# Reading a nanobody interface on a Vibrio acetyltransferase

The surface in question combines a glutamate-rich helix, a short stretch of strand and several nearby loops. It belongs to a putative acetyltransferase from Vibrio, and the binder covering it is a nanobody. All structures and binding outcomes here come from computation, not measurement.

Target: MDTVITTLNDSDKDNVFDLLTDPGVMRFLGPRRALTLAEAEEWFESAQFEKDRFPFRCAKSGELVGFCGMKIIEGKRDFGYFIRKKFWGKGLAKQMCQLALSQLSRRYDLSTFHIFIAENNIASQKVAQSLGWVKQKPYQNDHESGHLYQIVQE

Starting nanobody: QVQLQESGGGLVQAGGSLRLSCAASGRTFSIYPMGWFRQAPGKEREFVAAISGKGGSTKYVDSVKGRFTISRDNSKNTVYLEMNSLKPEDTAVYYCGALSDILLDLSKAGNYQYWGQGTQVTVSS

Folding the sequences together gives this model.
């Protein structure tokens, strides 16, 4: 295993900016656009106190990889992740989901989690398949069309 | 974790004024964008006003623009709603909420993670 749950500190700020100002990372997240530096700084400050969305480090380098967890969005327990582009294609999304869900299962019924994956978000669909999540009904949010997925614990 | 407590509600005649307060407790109040919502009997919770964590940006529903002012004092962990020129249709329970994520739509109640118990505002005609 080459990523671990961690806590944020001030030395992570530039890597959080790298993550949130990247339009590729943000394509399917939040406002579906890169954040400004001012927005990313405000997000960084709030992220230091988040309880249900976890920061992750590369176990070898100690470098911030990204975030995975749950937030309340439109009354739903929305589960998701986002990873700095330099760490894409390394199997880290699956590991992060497994570790985050292990923590969250202690407080939440994971069957209540809302997981939406856009139809053209192929990478996230592959991660969901690798985790054994079950594709559910078609769904449309305010940004795009796709499908809901159901978490199935091992 | 944030705990929220509203105060300052009451009965007022149309045209009158009230100032609502929302006191927060917990480790880190200043990081949350905050909103005021209201709920009249038989209706869903309606957006009134919101303010960013640092206080530099505000948003209002059109029906209260020019009459209501949202503000915050992060040194006192408190958000305020100054309500002037009150109308009978402003009668509702007013709730203070903390936004789940700073980039979510401030006007949607479902995007708020923490809520107070509410304070009643009644505007008589």

Numbering runs sequentially along each chain, without an antibody scheme. Edits are always to the binder, and each variant is compared with the parent, the best design so far.

## 1. K54N+G110A+N111D

Problem: K54 in CDR2 grazes target E42 and E45. In CDR3, G110 hydrogen-bonds backbone to backbone with target E74 and G75, and N111 bonds to the E74 backbone. What is K54N+G110A+N111D likely to do to binding?

Solution: Likely diminish it greatly. No reliable pose emerges. Losing a positive charge and adding a negative one may suit this acidic surface poorly, though the edits cannot be separated.

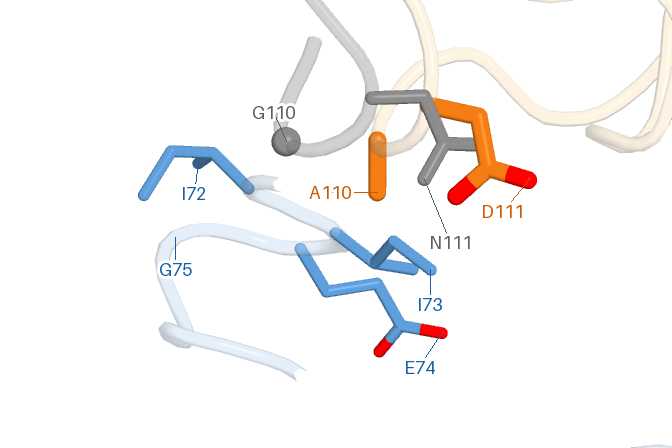
G110A and N111D beside target I72 through G75, with old side chains gray, new ones orange and target residues blue. Only one of the repeated predictions is pictured each time, with dashes for its possible hydrogen bonds; the description keeps to bonds found in a majority of the models.

## 2. D101Q+L104I+G110S

Problem: In CDR3, D101 forms a salt bridge with target R53 and rests against K71, L104 contacts target I73, and G110 makes its backbone bonds. Does D101Q+L104I+G110S favour binding or disfavour it?

Solution: Strongly disfavours it, in the prediction, and the binder has no clear placement. Neutral glutamine cannot keep the salt bridge, which is one possible cause.

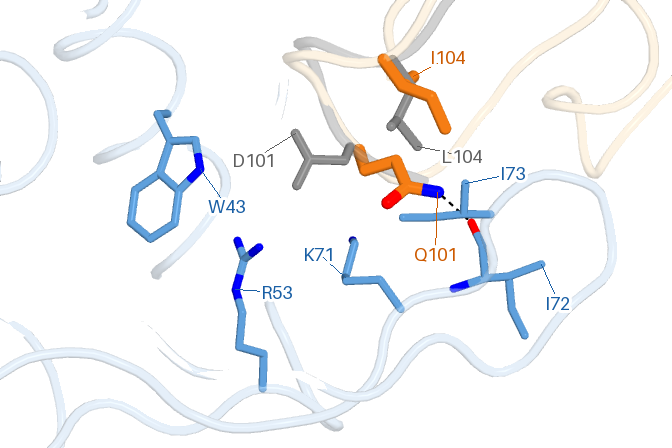
D101Q and L104I near target R53, K71 and I73.

## 3. T28L+K54R

Problem: T28 in CDR1 lies against target F49, while K54 only skims the helix. With T28L+K54R, is predicted binding tightened or loosened?

Solution: Tightened, by the look of it. L28 still touches F49. R54 forms salt bridges with target E41 and E45 and a backbone hydrogen bond to E42. Arginine's broad charged tip plausibly suits these glutamates, although neither edit is tested alone. Both carry forward.

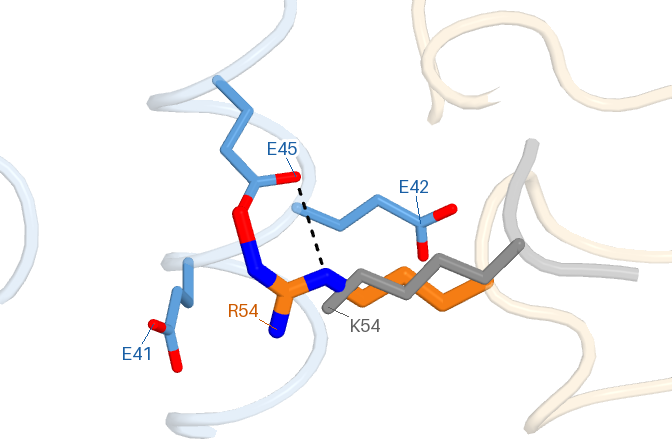
K54R with target E41, E42 and E45.

## 4. I102F

Problem: I102 in CDR3 nestles against target E39, E42 and W43. Is I102F predicted to improve on the parent?

Solution: No, it is a large step backward. Phenylalanine touches the same three residues, but binder G53 and R54 lose their backbone bonds to target E42. The bulkier ring may nudge CDR2 off the helix.

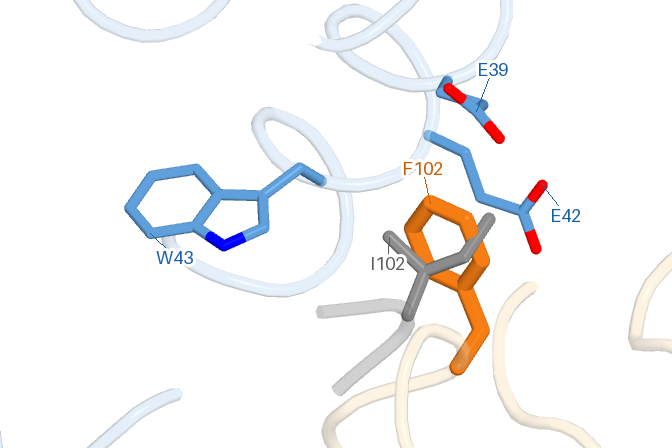
I102F against target E39, E42 and W43.

## 5. S100I+I102R+L103T

Problem: In CDR3, S100 hydrogen-bonds to target K71, I102 sits on the helix, and L103 contacts target L35 and W43. What is the verdict on S100I+I102R+L103T: tighter, looser or the same?

Solution: Much looser, as modelled, with no dependable pose. Putting two polar side chains beside the target's tryptophan may spoil hydrophobic packing, and position 100 also loses its hydroxyl.

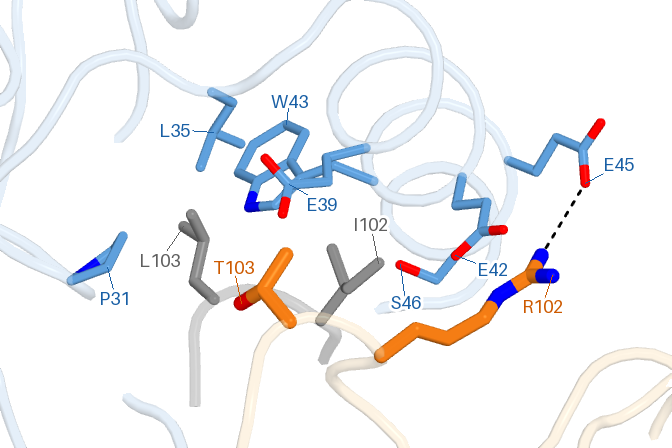
L103T and I102R near target L35, E42 and W43.

## 6. G110L

Problem: G110 holds target E74 and G75 through backbone bonds alone. What is G110L likely to do to binding?

Solution: Likely enhance it. Leucine gives up those bonds and packs against E74, perhaps covering the glutamate's nonpolar stem. That appears to outweigh the losses, which include the backbone bond from binder R54 to target E42. G110L joins the parent.

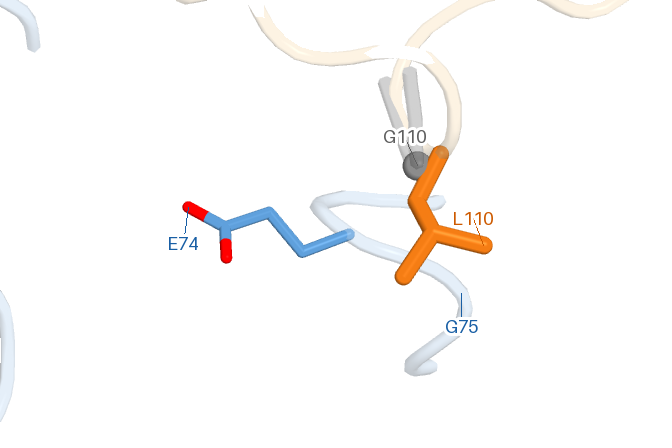
G110L beside target E74 and G75.

## 7. S100D+I102Y+K108F

Problem: S100 bonds to target K71, I102 contacts target E39, E42 and W43, and K108 in CDR3 pairs with target D142. Does S100D+I102Y+K108F favour binding or disfavour it?

Solution: The prediction heavily disfavours it and yields no convincing pose. Tyrosine may repeat phenylalanine's trouble at 102, while K108F removes the charge needed for a salt bridge.

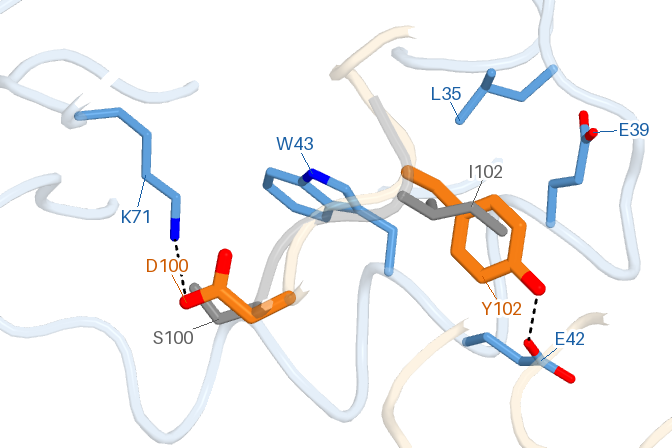
I102Y and S100D near target E39, E42, W43 and K71.

## 8. L28T+P33A+G53P

Problem: In CDR1, L28 touches target F49 and P33 brushes target E42. In CDR2, G53 makes a backbone bond to E42. With L28T+P33A+G53P, is modelled binding tightened or loosened?

Solution: Tightened, it seems. The restored threonine still meets F49, A33 makes no lasting contact, and P53 lies against E42. Binder R54 regains its backbone bond to E42, L103 reaches target L29, and S100 loses its bond to target K71. Proline may stiffen CDR2 in a useful shape, but the credit cannot be divided. All three edits carry forward.

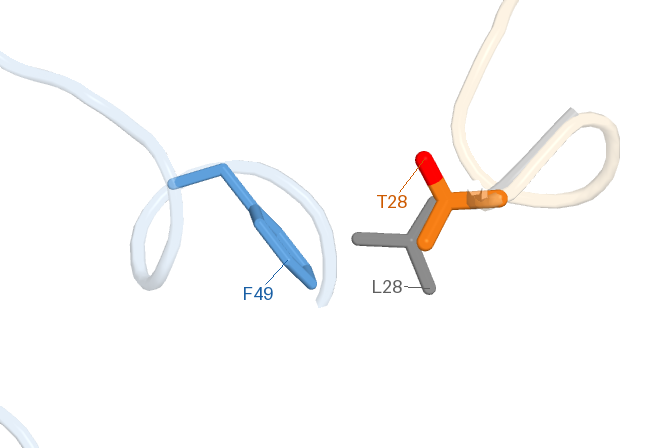
L28T next to target F49.

## 9. I102M

Problem: I102 now rests on target E39 and W43. Is I102M predicted to be an improvement on the parent?

Solution: No, a step backward. Methionine adds a contact with target E42, but binder I31 loses touch with target E45. A longer, floppier chain probably fits less snugly than compact, branched isoleucine.

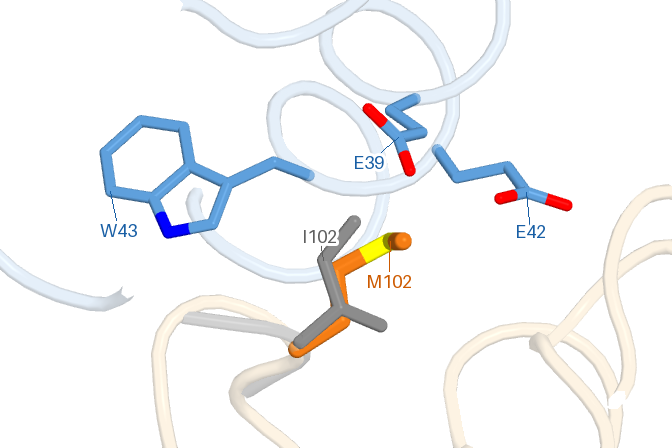
I102M with target E39, E42 and W43.

## 10. L104G

Problem: L104 leans on I73 in the target's strand. What is the call on L104G: tighter, looser or the same?

Solution: Far looser, by prediction. Glycine keeps no stable contact with the target. Removing the side chain probably costs both hydrophobic packing and some of the loop's rigidity.

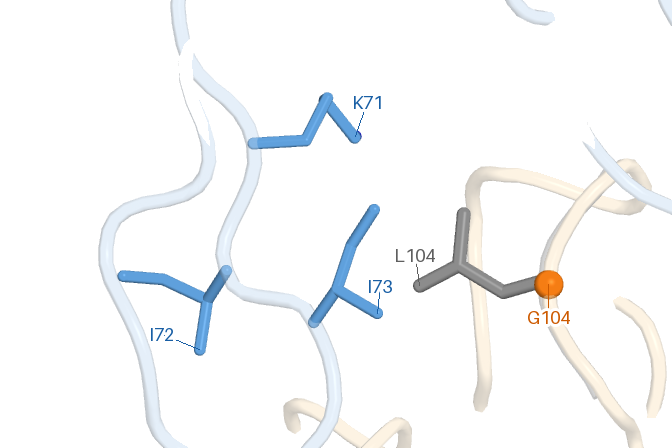
L104G beside target K71, I72 and I73.

## 11. S52E+S100I+L103F

Problem: S52 in CDR2 lightly touches target E42, S100 makes a backbone bond with target S46, and L103 sits among target L29, L35 and W43. What is S52E+S100I+L103F likely to do to binding?

Solution: Likely diminish it sharply, with no trustworthy pose. The new glutamate could repel E42, or the larger residues could crowd CDR3.

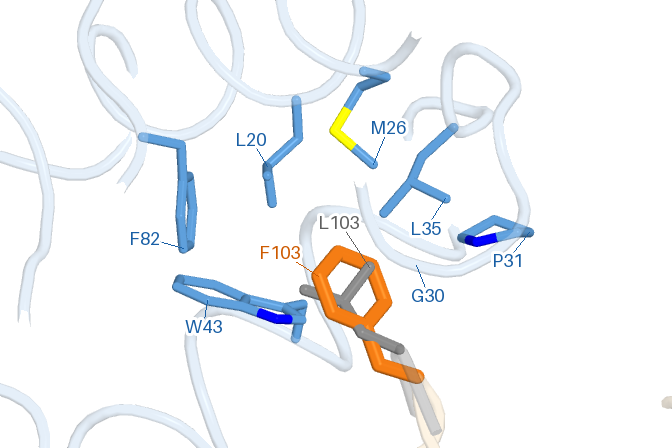
L103F near target M26, P31, L35, W43 and F82.

## 12. L110K+N111V

Problem: L110 presses against target E74, and N111 hydrogen-bonds to that residue's backbone. Does L110K+N111V favour binding or disfavour it?

Solution: Disfavours it by a wide computed margin. K110 still touches E74 but forms no salt bridge, and V111 hardly reaches it. Binder D101 also loses a hydrogen bond to target W43, and L103 leaves target L29. Valine's side chain cannot hydrogen-bond, which may help unseat the loop.

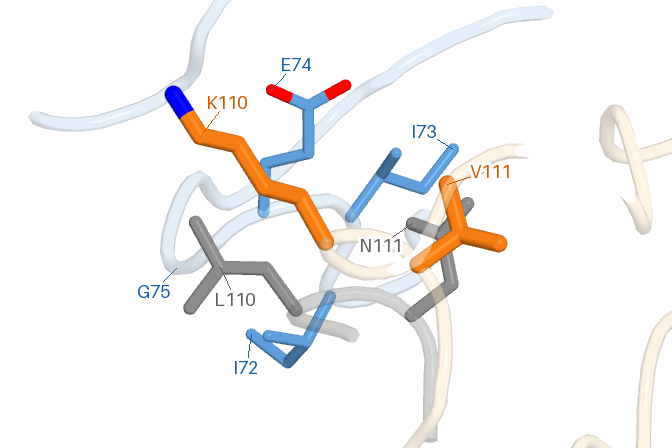
N111V and L110K beside target I72 through G75.

## 13. I31V+I102P+L110Y

Problem: I31 in CDR1 spans target E45, S46 and F49, I102 contacts target E39 and W43, and L110 covers target E74. With I31V+I102P+L110Y, is expected binding tightened or loosened?

Solution: Greatly loosened, by the look of it, with no settled pose. Proline could distort CDR3, but the other two edits also disturb packing sites.

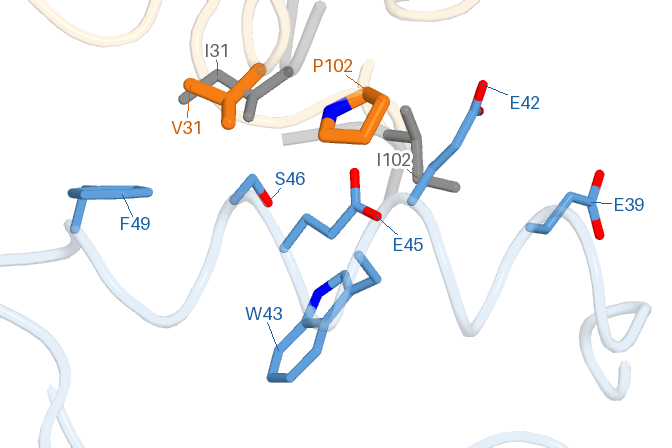
I31V and I102P along the target helix from E39 to F49.

## 14. L103W

Problem: L103 fits against target L29, L35 and W43. Is L103W predicted to beat the parent?

Solution: No, it falls far behind. Tryptophan keeps L35 and W43 and reaches target L20, M26, G30, P31 and F82, while binder I102 loses W43. The big ring may displace its neighbour, but the contacts do not fully explain so large a drop.

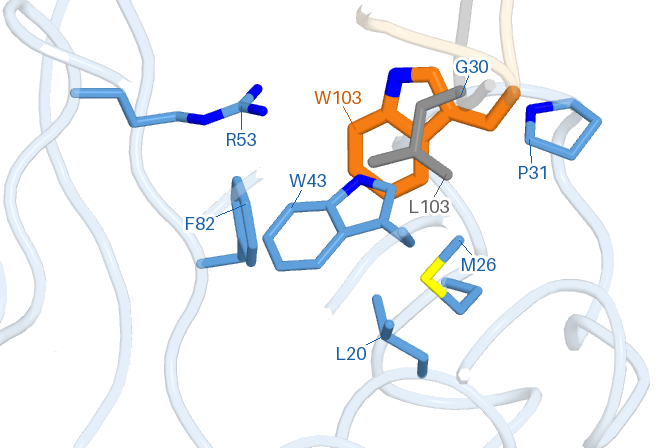
L103W among target L20, M26, P31, W43 and F82.

## 15. D101Y

Problem: D101 pairs with target R53, hydrogen-bonds to W43 and touches K71. What is the verdict on D101Y: tighter, looser or the same?

Solution: Predicted to be much looser, with no credible pose from this edit alone. A small acid probably suits the spot between two basic target residues, whereas tyrosine is bulky and uncharged.

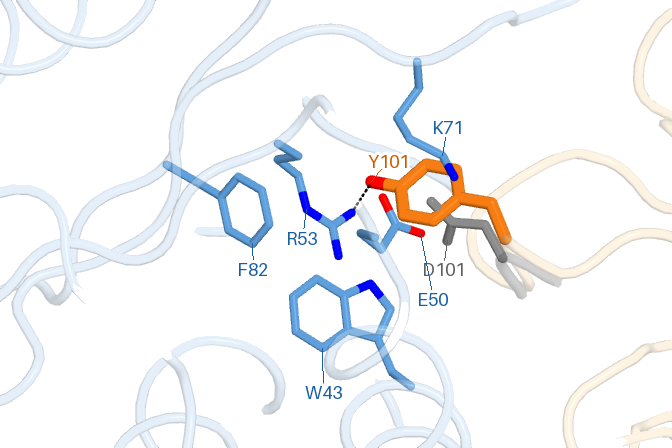
D101Y near target W43, R53 and K71.

## The resulting design

The best design is variant 8, which differs from the start by P33A+G53P+K54R+G110L. It is predicted to bind far better than the starting nanobody, with a confidently modelled interface.

Final nanobody: QVQLQESGGGLVQAGGSLRLSCAASGRTFSIYAMGWFRQAPGKEREFVAAISPRGGSTKYVDSVKGRFTISRDNSKNTVYLEMNSLKPEDTAVYYCGALSDILLDLSKALNYQYWGQGTQVTVSS

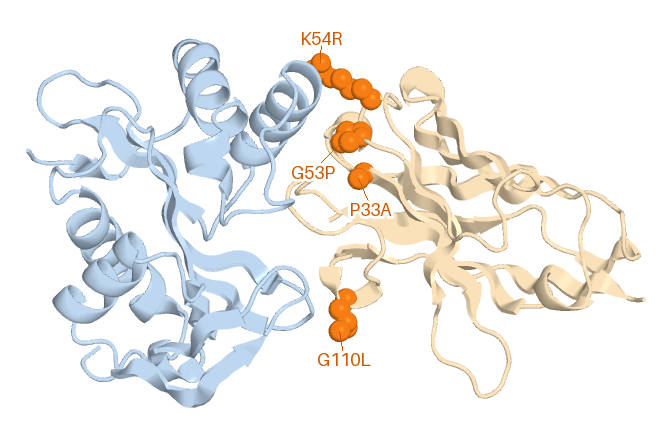
The whole final complex, with the target pale blue, the binder pale orange and side chains that differ from the start as orange spheres.

## What this target wants

The predictions favour a CDR3 with a small acid at 101 facing target R53, followed by medium-sized aliphatic residues: I102 on target E39 and W43, L103 among target L29, L35 and W43, and L104 on target I73. Further along, they favour leucine over glycine at 110, against target E74. Binder K108 pairs with target D142 and N111 bonds to the E74 backbone, although neither is tested alone.

Along the target helix, the favoured design places T28 and I31 against target F49, P53 against target E42, and a positive R54 against target E41. Support for these comes from contacts and combined edits.

The predictions argue against aromatic rings at 101 to 103, methionine at 102 and glycine at 104. More tentatively, they discourage adding acids near the target's glutamates. A side chain that touches more of this target does not necessarily fit it better.